The target is a DUF403 domain-containing protein from Gammaproteobacteria: MLSRTASELFWMARYLERAESYARVLDVTWKLSMIPRHSQQSRDLALPLNLSMTHELFQARHARFTMSNLLNFFALDGNNPCSIYSCVEMAWNNAHAVRGSLSAEVWESINATRIELRTLRQQGLGELGSDGFLSG

The starting design was a minibinder of 67 residues: SKPFSIIKLLLKMIRKVGEPVAEEIIEKFKEKIDNGELDLDSEDEKVIERLKKVIKRFKKEDKEDKN

Folding the sequences together gives this model.
């Protein structure tokens, strides 16, 4: 296997692992926000931003620290390189570059996941993010 | 939309694709090593160690979901 092909395969897995990691961080962030300790809410909501070092980028795109804004930023925002959408797009790019080396099952699975995320952007969180953010 | 449902949907989507991708990548690396098509140097060993950590992470999450 050429070093380039090995790199593409490796980064495909790394991007998917990154996406899973941030989904878990959002899960922890949500659970912490459910604890009735209002003095800690801003600190709890900042957890994914602290881990990704994206405070400046977040503030440029969202006026307030809310769970809804964090979900849009980390799930679906293509301008956030740590968002699940961006990670899946990058994994898809790696898969596309080596698709002749992948099983059809794996290639179709990555492609289907990319489509599911694009659909989610159009139907749910994208609509919420547009209306809630821009209107507010 | 409810944050809990969205977060669970995202986890399910990623795990559904992540585990089989990682398994296929390991198999392709083993195959190339066995065939002599991949010569490992110290940087390649670091890549493999990172990949093993990635796979262990995906498999750990599957066990937690079964509970």
């Amino acid at each position: 296997m050429l070093s380039r092909t090995a790199s593409e395969l490796f980064w495909m897995a790394r991007y998917l692992e990154r996406a899973e990691s941030y989904a878990r961080v959002l899960d922890v962030t949500w659970k912490l926000s459910m604890i009735p300790r209002h003095s800690q809410q801003s600190r709890d909501l900042a957890l994914p931003l602290n881990l990704s070092m994206t405070h400046e980028l977040f503030q440029a795109r969202h006026a307030r620290f809310t769970m809804s804004n964090l979900l849009n930023f980390f799930a679906l925002d293509g301008n956030n390189p740590c968002s699940i959408y961006s990670c899946v797009e990058m994994a898809w790019n790696n898969a596309h570059a080596v698709r002749g080396s992948l099983s059809a099952e794996v290639w179709e699975s990555i492609n289907a996941t990319r489509i599911e995320l694009r659909t989610l952007r159009q139907q749910g969180l994208g609509e919420l993010g547009s209306d809630g953010f821009l209107s507010g | 939309s409810k944050p809990f449902s969205i977060i669970k949907l995202l986890l399910k989507m990623i795990r559904k694709v992540g585990e089989p991708v990682a398994e296929e990548i390991i198999e392709k690396f083993k195959e190339k090593i066995d065939n002599g098509e991949l010569d490992l140097d110290s940087e390649d060993e670091k890549v493999i160690e990172r990949l093993k950590k990635v796979i262990k992470r995906f498999k750990k999450e599957d066990k937690e979901d079964k509970n």

The site was a largely helical surface of the target. It combined nonpolar residues such as L9, F10, L16, W30, L71 and I84 with charged ones such as E17, E20, R24, D27 and E116. The binder's first helix made most of the contacts, and its second helix lay across target F10, E17 and E20. All structures and effects described here came from computation, and none was measured by experiment.

The first step was D44->N, in the binder's second helix, where the aspartate had no steady contact with the target. Scored against the starting design, the variant was predicted to bind better, and it became the running best. The asparagine only grazed target L2. Removing a negative charge may have helped near an acidic surface, but the contacts offered little explanation.

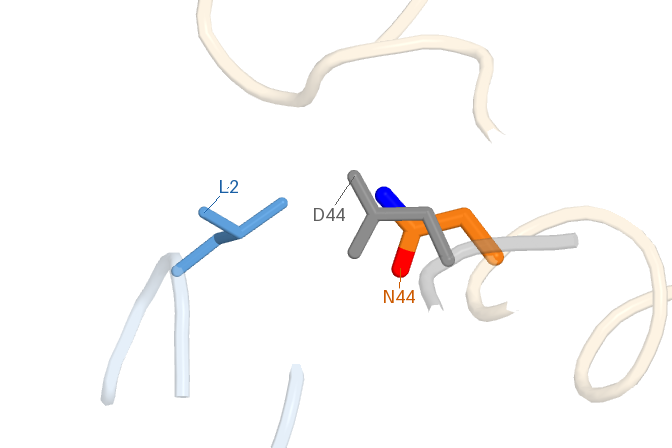
D44->N near target L2, with the old side chain in gray, the new one in orange and the target's residues in blue. Dashes in these pictures mark polar contacts in a single prediction; the text counts only contacts that most of the models share.

Next came M13->E, in the first helix, where methionine rested against target T113, E116 and L117. The variant was predicted to bind far less strongly than the running best and was dropped. No reliable bound structure emerged. Glutamate probably gave up nonpolar contact while bringing a negative charge up to target E116.

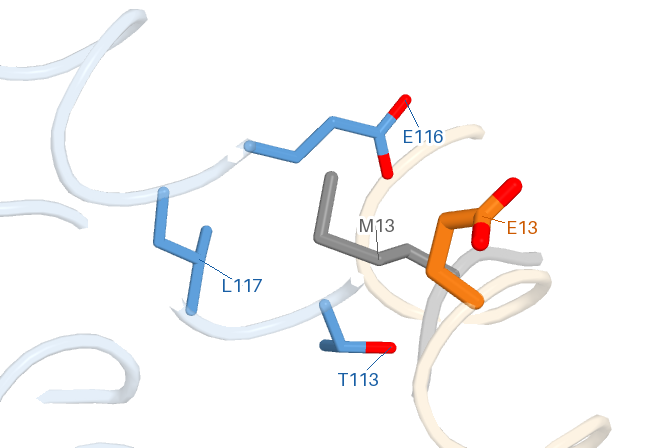
M13->E with target T113, E116 and L117.

The third step combined L10->A, I14->T, N44->D and R57->Q. Binder L10 had touched target A75 and I84, and binder I14 target A19, E20 and I84. In the second helix, N44 had grazed target L2 and R57 had lain against target R24. Binding was expected to fall sharply, so none was kept. The complex could not be modelled with confidence. Shrinking two neighboring nonpolar side chains was a plausible cause, though no single mutation could be blamed.

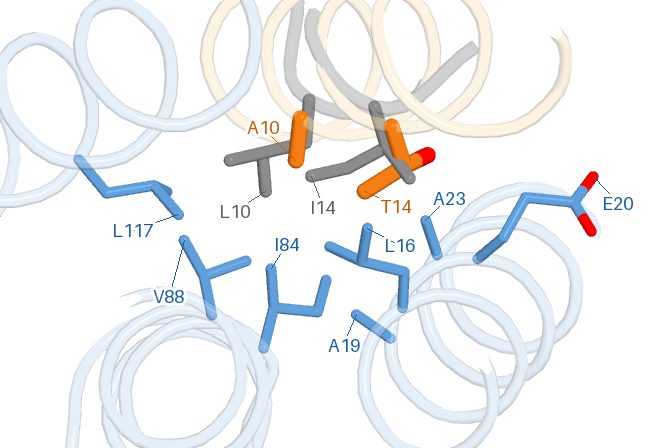
I14->T and L10->A with target A19, E20, I84 and nearby residues.

F4->R replaced a phenylalanine that lay on target W30, near the start of the first helix. Predicted binding was judged better, and the mutation was carried forward. Arginine still touched W30 and added a salt bridge to target D27, despite the nearby positive charge of target K31. Its long chain and charged tip probably suited a spot where an aromatic ring adjoined an acid.

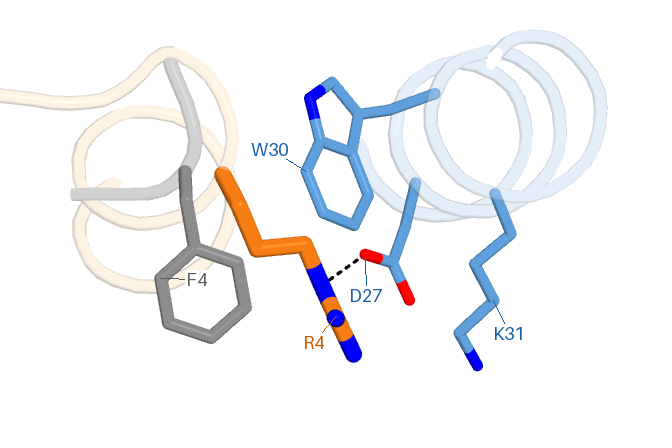
F4->R with target D27, W30 and K31.

L10->V altered the leucine that met target A75 and I84. The variant was predicted to bind much more weakly than the running best and was discarded. Valine kept I84 but lost A75. It is shorter than leucine and branches next to the backbone, which helices tolerate less well, and both features may have mattered.

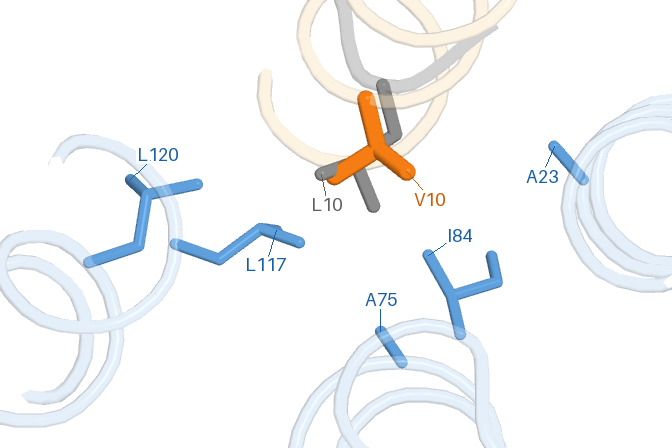
L10->V with target A75, I84 and nearby residues.

The sixth step paired M13->R with G18->Y. The methionine had contacted target T113, E116 and L117, while the glycine only brushed target L16. Binding was expected to increase, and both mutations entered the running best. Arginine kept T113 and formed a salt bridge with E116, and tyrosine spread over target A13, L16 and E17. Charge pairing and added surface were both plausible benefits, but their shares could not be separated.

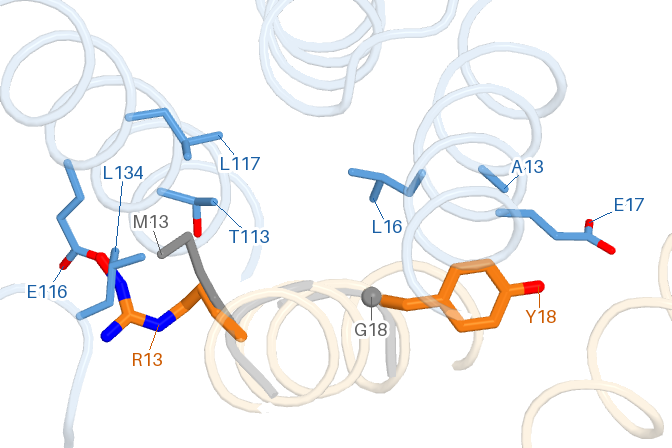
M13->R and G18->Y with target A13, L16, E17, T113 and E116.

P3->Q changed a proline that lightly touched target W30 and L71. Predicted binding was judged equivalent to the running best, and the proline stayed. Glutamine reached target M67 and L71, but a polar side chain on these nonpolar residues apparently added little.

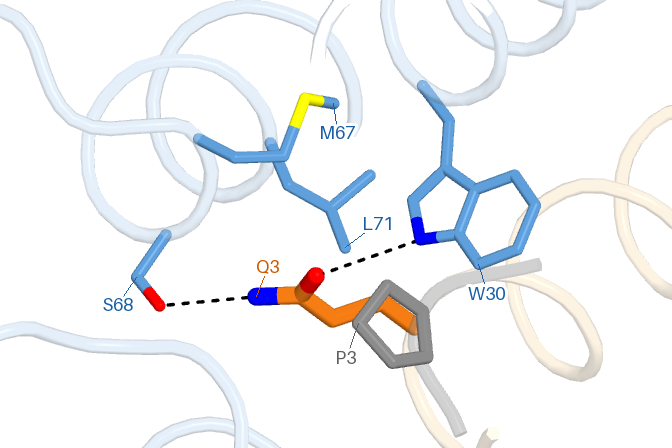
P3->Q with target W30, M67 and L71.

I7->W enlarged a first-helix residue that sat against target L26 and D27. The variant was predicted to bind less strongly and was not kept. Tryptophan retained both contacts and added target A23, W30, L71, F74 and A75. However, binder R4 lost its salt bridge to D27 and its contact with W30. The large ring seemed to gain its contacts at a neighbor's expense.

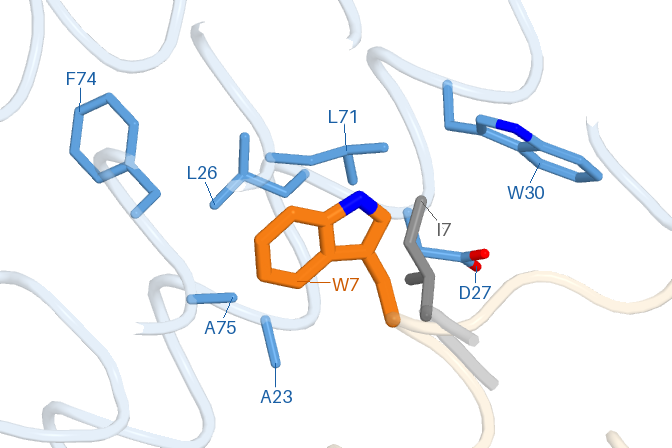
I7->W with target L26, D27, W30, L71 and nearby residues.

The ninth step brought together L10->I, I14->V, F58->D and E61->L. Binder L10 had touched target I84 and L134, and binder I14 target A19, E20 and I84. From the second helix, F58 had rested on target E20, with E61 close to the same acid. A large drop in binding was expected, and the set was rejected. The model gave no trustworthy arrangement of the two proteins. Reshaping the nonpolar pair or placing aspartate beside E20 could each have contributed.

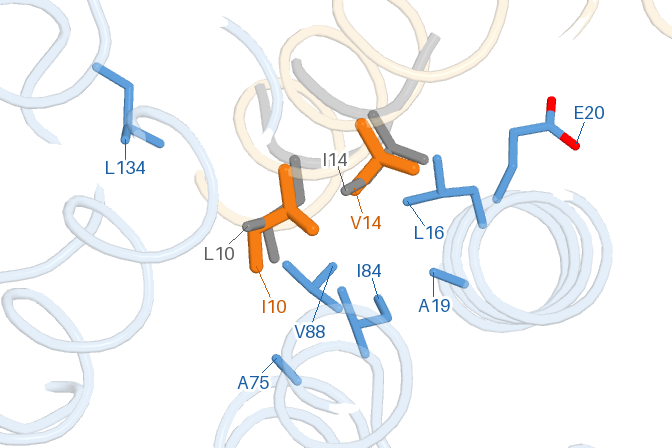
I14->V and L10->I with target A19, E20, I84 and L134.

L10->A was then made alone, removing most of the side chain that met target I84 and L134. Predicted binding was judged worse, so leucine remained. Alanine barely reached target I84 and L117, and binder I14 lost its own contact with I84. Both smaller residues tried alone here thus seemed to fill the space poorly. Valine had cost more, although in an earlier design, so size was probably not the whole story.

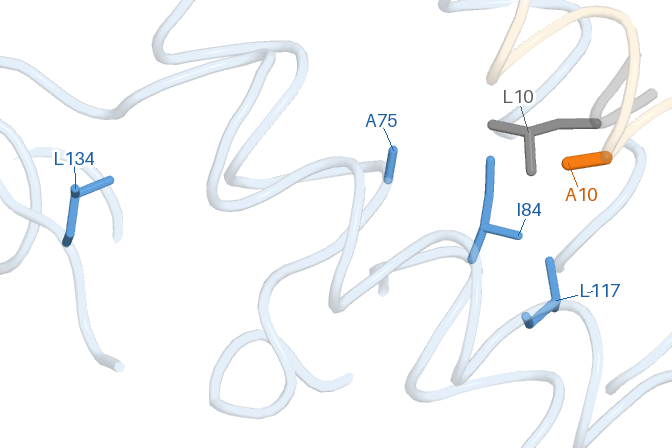
L10->A with target A75, I84, L117 and L134.

P20->M replaced a first-helix proline that just reached target V106. The variant was predicted to bind about as strongly as the running best and was not adopted. Methionine lay along target E105, V106 and S109, but binder I14 lost target I84 and binder V21 lost target I110. Gains and losses may have cancelled.

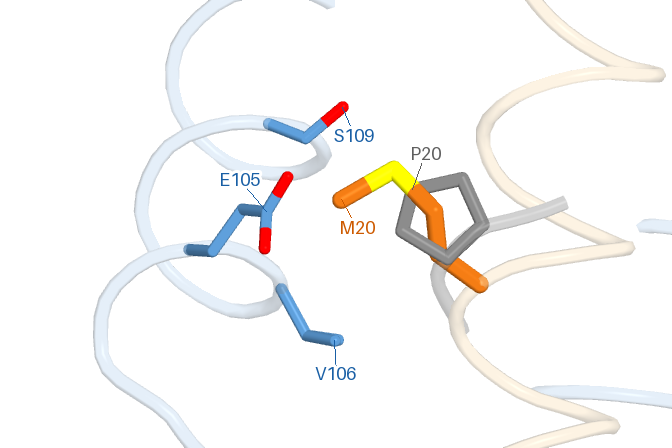
P20->M with target E105, V106 and S109.

The twelfth step combined V21->I, F29->L, V47->L and L51->K. Binder V21 had contacted target M12, L16 and I110, and binder F29 target A6 and L9. In the second helix, V47 had met target F10 and L51 had grazed target A13. Binding was expected to decrease, and all four were dropped. The lysine formed a salt bridge with target E17 and the new L47 kept target F10, but I21 now touched only target M12 and V106, and L29 only target L2. Binder E24 also lost its hydrogen bond to the backbone of target S103. One new ion pair apparently could not offset the disturbed fit.

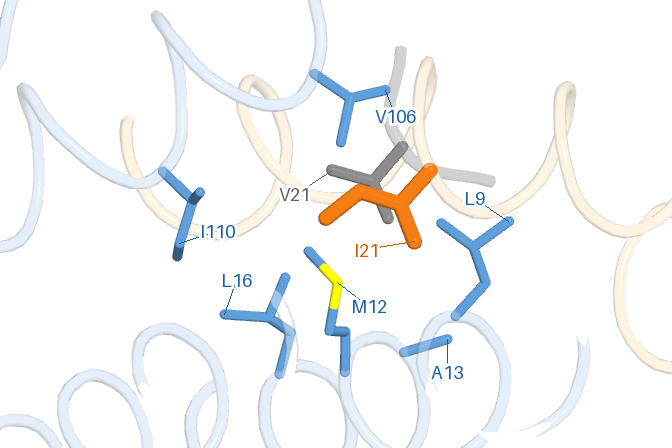
V21->I with target M12, L16, V106 and I110.

I25->L changed the branching of a side chain lying on target L9, M12 and A13. Predicted binding was judged about equal, and isoleucine was retained. Leucine shifted to target A6, L9 and F10, while binder K28 lost its hydrogen bond to the backbone of target S101. One nonpolar fit seemed to have been traded for another.

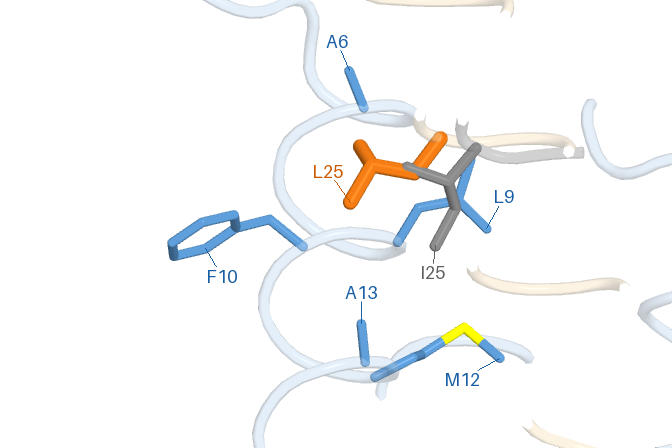
I25->L with target A6, L9, F10, M12 and A13.

P3->Q was next combined with I14->M. The proline had brushed target W30 and L71, and the isoleucine had contacted target A19, E20 and I84. The variant was predicted to bind much like the running best, which stayed unchanged. Glutamine again met target M67 and L71, and methionine kept the isoleucine's partners while adding target V88. The extra reach brought no evident benefit.

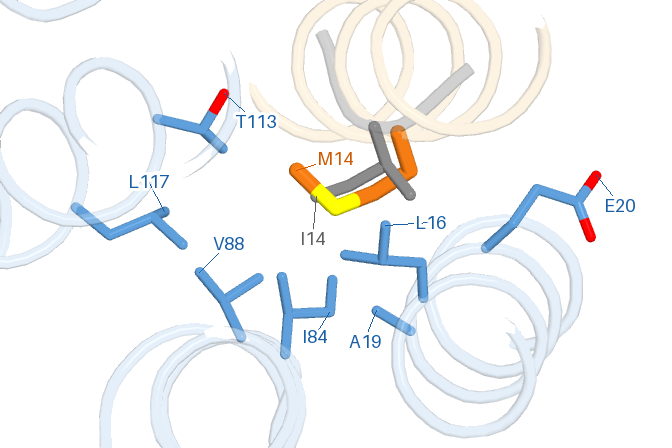
I14->M with target A19, E20, I84 and V88.

The fifteenth step made I6->F, L9->F, P20->I and K32->M, all in the first helix. Binder I6 had touched target L71 and L125, binder L9 target L134 and S135, and binder P20, faintly, target V106. Binder K32 had no steady partner. Binding was expected to increase, and all four were carried forward. The new F6 settled against target A75, L76, L128 and F133, whereas F9 only skimmed target E116 and L120. Binder I20 covered target E105, V106 and S109, and M32 reached target A6. Wider nonpolar coverage probably helped, but no one mutation could be credited, and methionine at position 20 had made the same contacts without a gain.

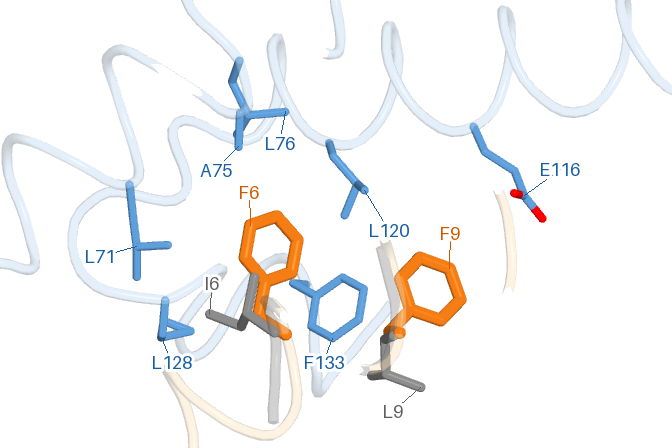
I6->F and L9->F with target A75, L76, E116, L120, L128 and F133.

I14->M was then tried alone, with the isoleucine still against target A19, E20 and I84. Predicted binding was judged equivalent, and isoleucine stayed. Methionine again added target V88, suggesting that either sizeable nonpolar residue served here.

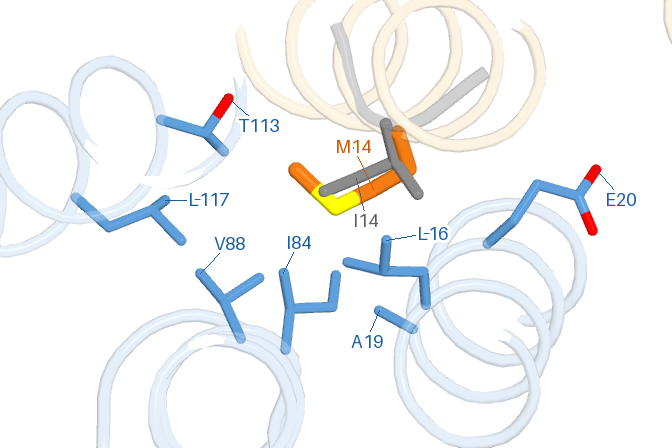
I14->M among target A19, E20, I84 and V88.

Y18->H exchanged the ring that covered target A13, L16 and E17. The variant was predicted to bind far less strongly and was set aside. Histidine kept L16 and E17 and formed a hydrogen bond to target E20, but it lost A13, and binder L11 lost contact with E20. The larger, less polar tyrosine probably covered this surface better, though the modest contact changes did not fully explain so large a loss.

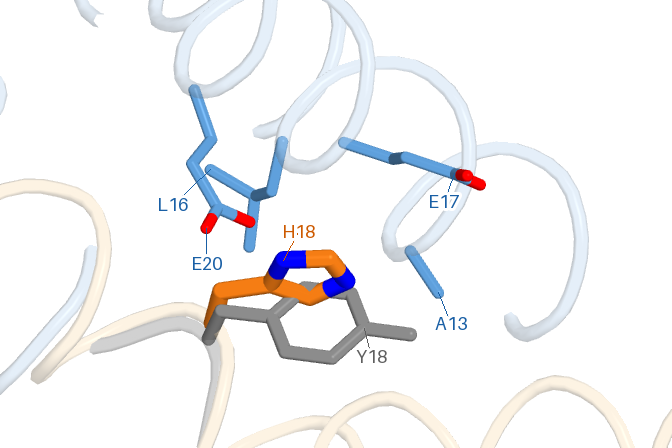
Y18->H with target A13, L16, E17 and E20.

F29->W enlarged the ring that lay on target L2, A6 and L9. Binding was expected to stay level, and phenylalanine was kept. Tryptophan held L2 and A6 and exchanged target L9 for F10, apparently an even trade.

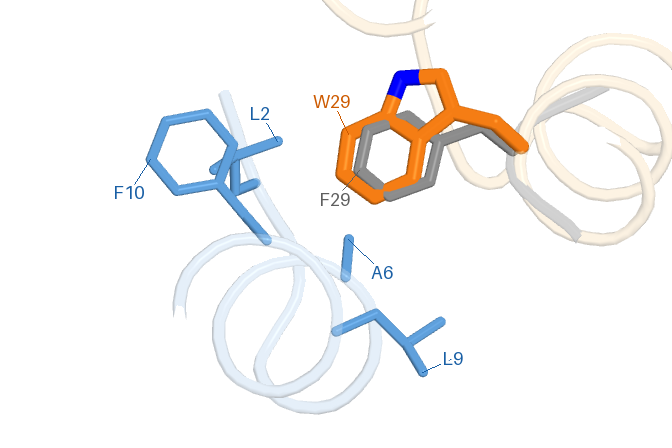
F29->W with target L2, A6, L9 and F10.

The best design overall came from the fifteenth step and carried F4->R, I6->F, L9->F, M13->R, G18->Y, P20->I, K32->M and D44->N. It was predicted to bind far better than the start, with a confidently modelled interface. Its sequence was: SKPRSFIKFLLKRIRKVYEIVAEEIIEKFKEMIDNGELDLDSENEKVIERLKKVIKRFKKEDKEDKN

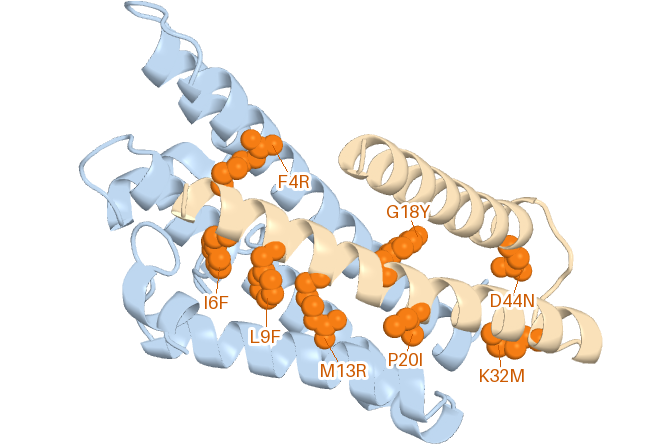
The whole final complex, with the target in pale blue, the binder in pale orange and the side chains that differ from the start as orange spheres.

Taken together, the predictions favored a long first helix with a well-fitted nonpolar face. On the binder, this meant isoleucine at 7, leucine at 10, isoleucine or methionine at 14 beside target I84, and tyrosine at 18 over target A13, L16 and E17. Leucine at 10 was preferred even though it showed no steady contact in the final model. Binder position 25 accepted isoleucine or leucine, and position 29 phenylalanine or tryptophan. Phenylalanine at 6, isoleucine at 20 and methionine at 32 extended the face, although they were favored only as part of a group.

The predictions also favored positive charges facing the target's acids: binder R4 at D27 and, in combination with Y18, binder R13 at E116. In the final model, binder K8 also paired with target D27, R15 and R57 with target E20, and R50 with target E17, while binder E24 and K28 formed hydrogen bonds to target S103 and S101. The predictions disfavored an acid at binder position 13, smaller residues at 10, tryptophan at 7 and histidine at 18. Extra contacts alone often brought no predicted gain, particularly when neighboring residues lost theirs.